Designing a minibinder against L-dopachrome isomerase

The target is L-dopachrome isomerase from Hexamitinae.

Target sequence: MPCAIIHSNVNIDQAKSDQLTSEISRVIAKCADKPEAYVMVGYQHVVSLAFGGSNQPAAFVELSSIGALDPDKNKTMSQQISQKFAELLSIDGSRVYVTFTEVKPSNWGFNGTTF

Starting binder sequence: SLEAEAAAAIRVYVRDFRELLETEEYTEEEVERLVELFAAPFKMTLERIFGAGNVRAIERFTERLKRRLRRAGRAYLRELARR

Modelled complex:
Amino acid sequence: MPCAIIHSNVNIDQAKSDQLTSEISRVIAKCADKPEAYVMVGYQHVVSLAFGGSNQPAAFVELSSIGALDPDKNKTMSQQISQKFAELLSIDGSRVYVTFTEVKPSNWGFNGTTF
Amino acid sequence: SLEAEAAAAIRVYVRDFRELLETEEYTEEEVERLVELFAAPFKMTLERIFGAGNVRAIERFTERLKRRLRRAGRAYLRELARR
């Protein structure tokens, strides 16, 4: 049940945002070896996002999941997520943070209940 | 074939359900609730495979998944009881 919220100071239109979230959704599904039906991805424009003392283009991805996280999968997801930012938003990978947080099933709500 | 894709998707969902069950000690009632909850997103997978209009195939494979999840749940409960 992965969920990723993307924060970036790059202002993009609806079409580009839909493209990016769809491509990141497929990356997560493939790397986590999970059906894409489990995957949620959102894009949040942040007016200012300083990294290294600079407001140049940057991104921070918060990725939470019930399972499907391990060091190798996380490394692969970080690589492929960074590639999508470079490709679609021209954000260099050296300005992309991704965090991976395991969530207990009972802490994950869905359809009015928890896992 | 489309049915082969659906069967492959069922195997992935069943594997993921077993992994979920290993994270906690669930009661029988909780396992039954999780079958329904875990099967809920499977409809979207089948719509991508068969198309949303193929209601009969979607229903048939959804029920097949639920039967497989219930079987996995019963095996889990038996194993838990032996501990």

All structures and binding effects described here are computational predictions, and none is an experimental observation.

Problem: The starting binder is our first template, the design each mutation must improve on. What does R48→E, a charge reversal in its second helix, do?

Solution: Affinity is expected to stay about the same, so the template stands. The arginine forms a salt bridge with target E36, while glutamate finds no lasting partner. That bridge apparently contributes little.

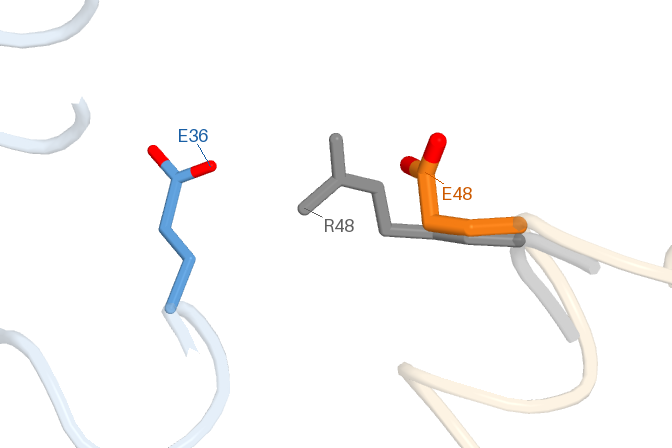
R48→E beside target E36, with the old side chain in gray, the new one in orange and the target in blue. Only one of the repeated predictions is pictured each time, with dashes for its possible hydrogen bonds; the discussion ignores those that don't recur across predictions.

Problem: What if L37→R puts a charge earlier in the same helix?

Solution: This is expected to reduce affinity sharply, and leucine stays. Binder L37 rests against target F110, T113 and F115; with arginine, the binder cannot be placed reliably. A long, charged side chain probably suits this largely aromatic patch poorly.

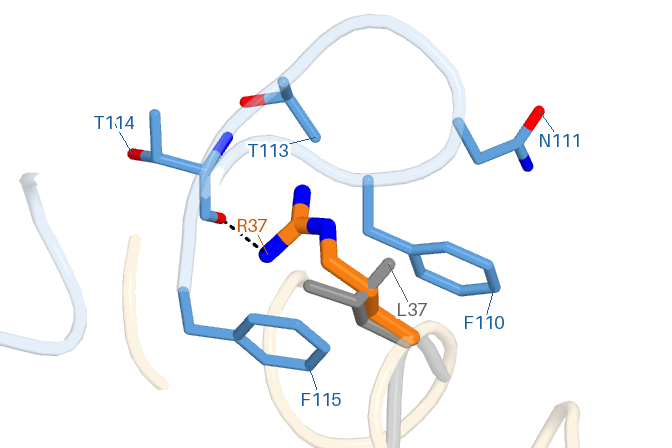
L37→R with target F110, T113 and F115.

Problem: Suppose the binder takes L37→I, together with R15→I in its first helix. What follows?

Solution: The pair is expected to reduce affinity and is dropped. In the template, binder R15 forms a salt bridge with target D33 and hydrogen bonds to its backbone, which an isoleucine side chain cannot do. Branching near the backbone might also disturb packing at binder position 37. The modelled complex is uncertain, however, and neither mutation can be singled out.

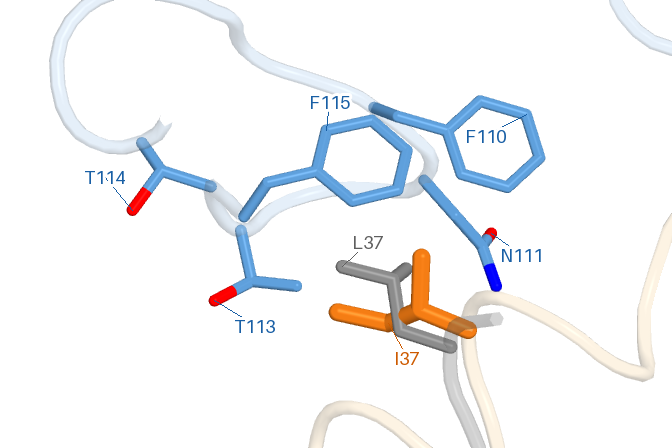
L37→I with target F110, T113 and F115.

Problem: How does a polar ring fare at that binder position, with L37→H?

Solution: Histidine is expected to enhance affinity, and this design becomes the template. Like leucine, it lies against target F110 and F115, but it also hydrogen bonds to target T113 and the backbone of T114. It seems to satisfy both the aromatic and polar parts of the patch. Elsewhere, binder D16 gains a hydrogen bond to target Y38, while binder R33 loses its bond to the target T114 backbone.

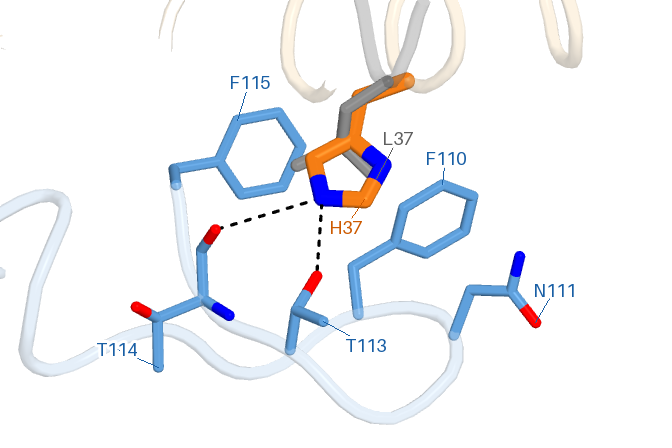
L37→H with target F110, T113, T114 and F115.

Problem: This round combines A7→R in the binder's first helix with F61→Y in its third. What happens?

Solution: Together they are expected to enhance affinity, and both enter the template. Neither position touches the target consistently, before or after, so contacts do not explain the gain. An effect on the binder's own fold is possible, from either mutation or both.

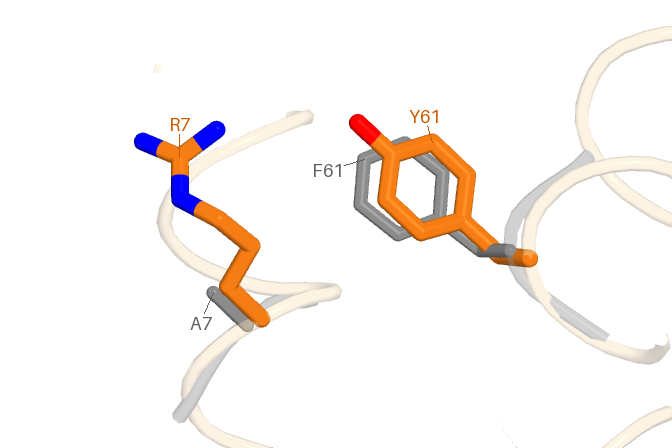
A7→R and F61→Y, with no target residue near enough to draw.

Problem: What about T62→I, next along the binder's third helix?

Solution: A large reduction in affinity is expected, so threonine stays. Neither side chain has a lasting target contact, yet the interface changes: binder D16 and E24 lose hydrogen bonds to target Y38 and S106, respectively, and binder T23 leaves target P105. The mutation may shift how the helices sit together.

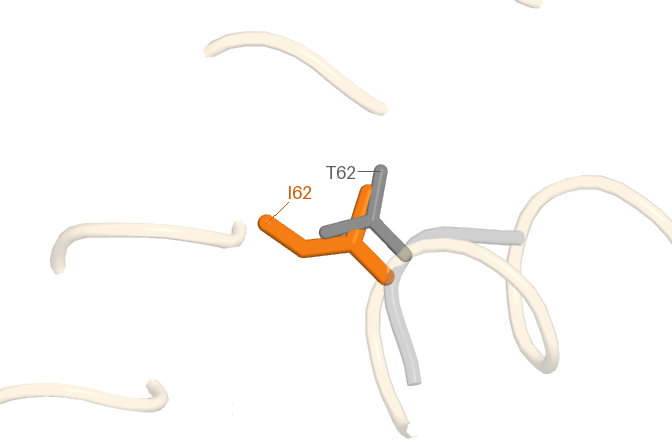
T62→I, with no target residue near enough to draw.

Problem: Back in the binder's second helix, what does H37→I do on its own?

Solution: It is expected to reduce affinity greatly, and the template keeps histidine. Isoleucine still lies against target F110, T113 and F115, but lacks histidine's hydrogen bonds to target T113 and the T114 backbone. Hydrophobic contact alone appears to leave this site underused.

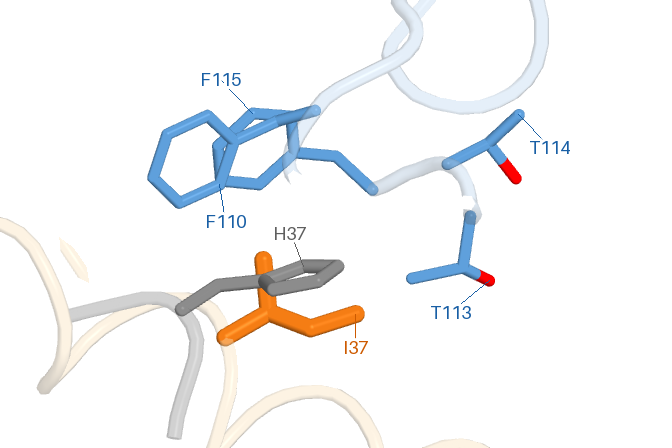
H37→I with target F110, T113, T114 and F115.

Problem: Consider D16→P in the binder's first helix, with Y26→R in the following loop. How does the design respond?

Solution: Expected affinity falls steeply, and both are discarded. Binder D16 normally nestles against target K34 and Y38, forming a salt bridge with the lysine and a hydrogen bond with the tyrosine, while binder Y26 leans on target F115. The mutant has no dependable bound arrangement. Proline may distort the helix and arginine may sacrifice aromatic packing, but their effects cannot be separated.

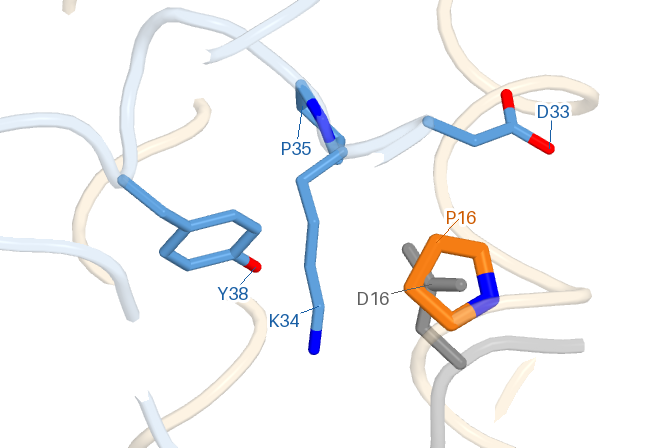
D16→P with target D33, K34, P35 and Y38.

Problem: What if the only mutation to the binder is D16→R?

Solution: The reversal is expected to reduce affinity severely and is rejected. The binder's placement becomes uncertain, so its new contacts are unknown. Plausibly, a positive charge beside target K34 turns aspartate's attraction into repulsion.

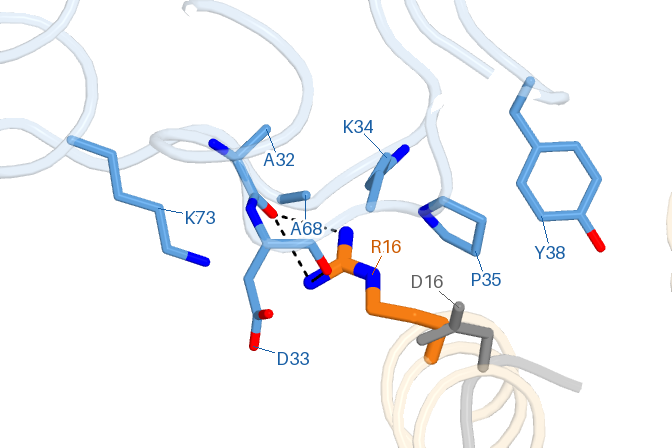
D16→R amid target residues including D33, K34 and Y38.

Problem: D16→E keeps the negative charge. What comes of pairing it with M44→I in the binder's second helix?

Solution: Much lower affinity is expected, and the template is unchanged. Binder M44 ordinarily touches target A37, but no trustworthy complex emerges for the mutant. Glutamate may be too long to meet target K34 and Y38 as aspartate does, although the isoleucine could also be responsible.

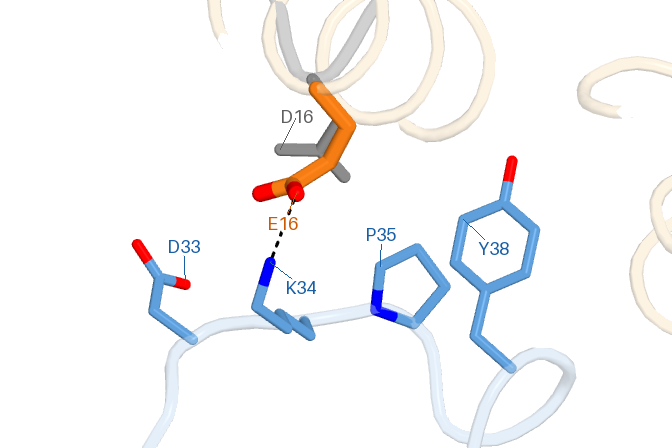
D16→E with target D33, K34, P35 and Y38.

Problem: What happens when E24→D shortens an acid in the loop after the binder's first helix?

Solution: The shortening is expected to reduce affinity, so glutamate remains. Binder E24 lies against target P105 and hydrogen bonds to target S106, whereas aspartate holds neither contact. Since the charge is unchanged, reach is the likely difference.

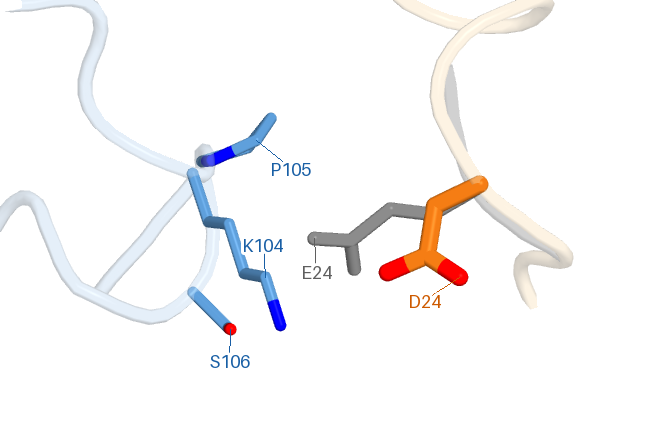
E24→D with target K104, P105 and S106.

Problem: Leucine resembles aspartate in shape but is nonpolar. How does the binder take D16→L?

Solution: Affinity is expected to drop heavily, and aspartate is retained. The binder settles into no convincing position, and leucine could supply neither the salt bridge to target K34 nor the hydrogen bond to target Y38. Taken together, the variants here suggest a need for a short, negatively charged side chain.

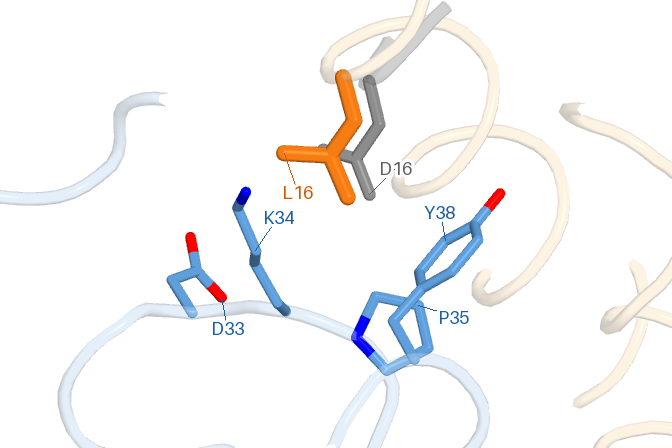
D16→L with target D33, K34, P35 and Y38.

Problem: The binder's second helix contains a proline. What does P41→L do?

Solution: This mutation is expected to enhance affinity greatly, and it joins the template. Proline touches target A37 and Y38. Leucine gives up target A37, keeps Y38 and reaches M1 and F110. The larger side chain probably fills the hydrophobic space among them better, and removing proline may also steady the helix.

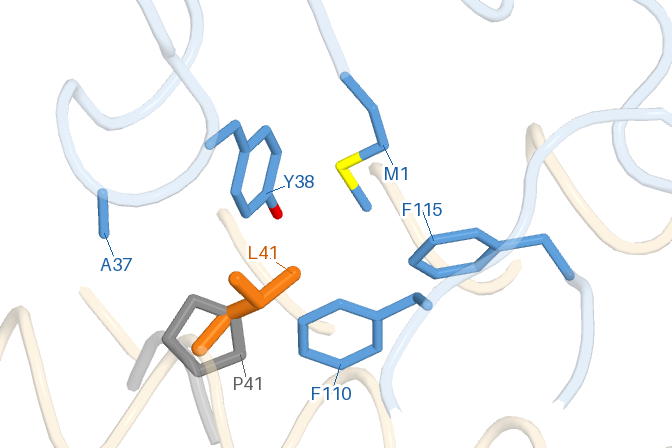
P41→L with target M1, A37, Y38 and F110.

Problem: On this template, what follows from R15→M, which leaves a long side chain in the first helix but removes its charge?

Solution: Methionine is expected to reduce affinity and is not kept. It makes no persistent contact, while arginine engages both the side chain and backbone of target D33. Those interactions seem to outweigh arginine's closeness to the like charge of target K34.

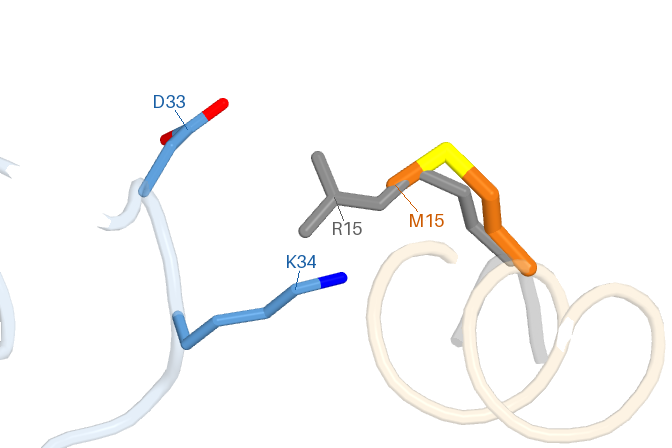
R15→M with target D33 and K34.

Problem: This round puts R33→A and F38→L into the binder's second helix. What is their joint effect?

Solution: Reduced affinity is expected, and neither carries forward. Binder R33, which in this template touches target T113 and again hydrogen bonds to the T114 backbone, loses both interactions as alanine. At binder position 38, leucine meets target Y38 instead of M1 and F115. Binder L20 and A40 also lose hold of target F115 and F110, respectively. Packing seems to loosen across the patch, though each mutation's share is unknown.

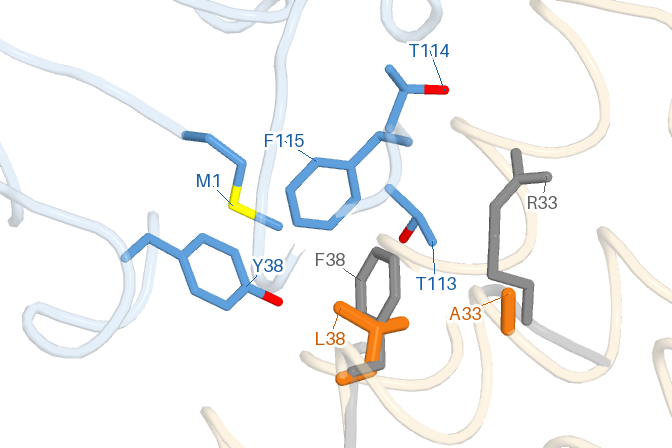
R33→A and F38→L with target M1, Y38, T113, T114 and F115.

Problem: What if Y13→I trades a ring for a branched side chain in the binder's first helix?

Solution: The trade is expected to reduce affinity substantially, so tyrosine stays. Its ring sits against target P35 and Y38, which isoleucine only grazes. A broad, flat side chain probably covers those rings better.

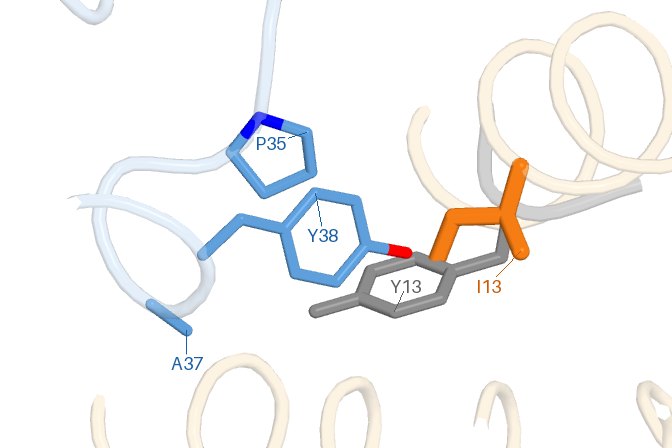
Y13→I with target P35, A37 and Y38.

Problem: Further along that helix, how does E19→D fare?

Solution: Little change in affinity is expected, and the template stands. Binder E19 forms a salt bridge with target K34 that aspartate does not maintain. The bridge appears dispensable, perhaps because binder D16 pairs with the same lysine.

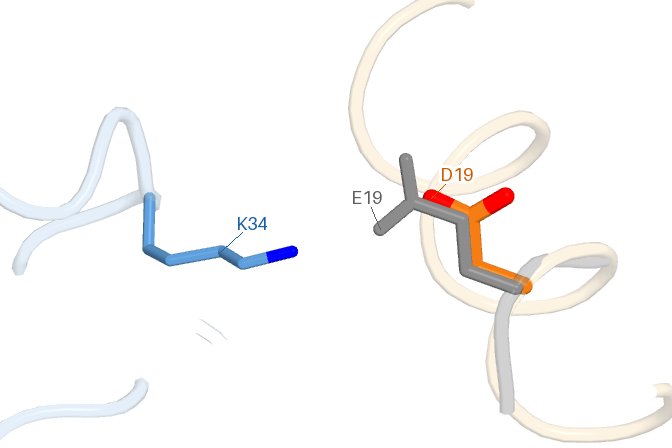
E19→D beside target K34.

Problem: What does removing a methyl group through T45→S do in the binder's second helix?

Solution: Expected affinity is essentially unchanged, and threonine is kept. Both side chains merely brush target P35 and A37, so the methyl group probably adds little at the interface.

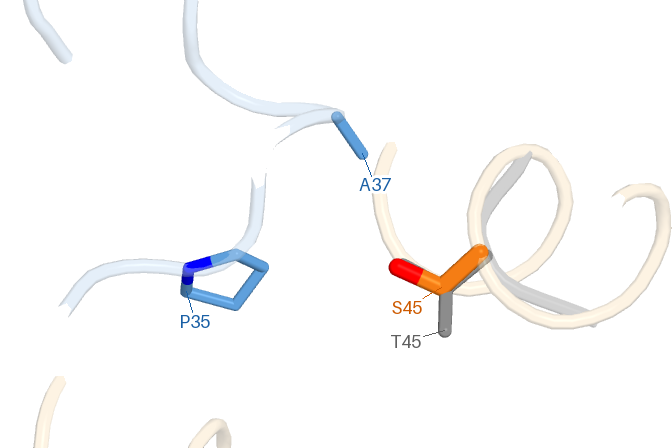
T45→S with target P35 and A37.

The best design overall carries A7→R, L37→H, P41→L and F61→Y, which together are expected to enhance affinity greatly over the starting binder. Its interface is predicted with confidence.

Final binder sequence: SLEAEARAAIRVYVRDFRELLETEEYTEEEVERLVEHFAALFKMTLERIFGAGNVRAIERYTERLKRRLRRAGRAYLRELARR

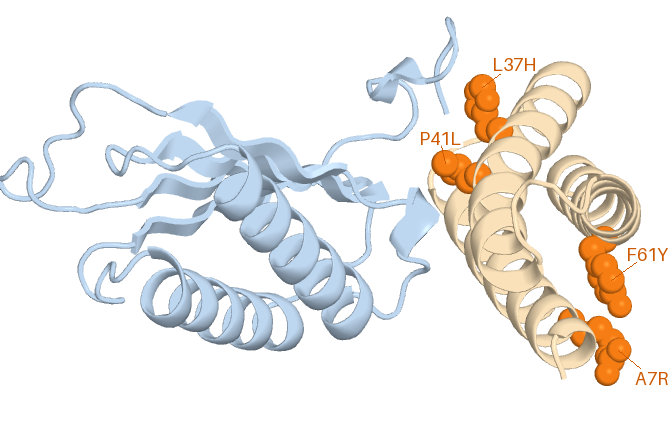
The whole final complex, with the target in pale blue, the binder in pale orange and the side chains that differ from the start as orange spheres.

What, then, does this target want? The predictions favor close packing over target M1, Y38, F110 and F115. On the binder's second helix, that means leucine rather than proline at position 41, and histidine at 37, where a ring can both pack and hydrogen bond. Keeping binder R33 and F38 is favored as a pair, as is adding R7 and Y61 away from the interface.

On the binder's first helix and loop, the predictions favor an aromatic ring at 13 against target P35 and Y38, arginine at 15 for target D33, aspartate at 16 for target K34 and Y38, and glutamate at 24 to reach target S106. Binder positions 19, 45 and 48 tolerate the mutations tried. The predictions argue against replacing binder D16, putting arginine or a purely aliphatic side chain at 37, shortening the acid at 24, or placing isoleucine at 13 or 62, even though position 62 makes no lasting contact with the target.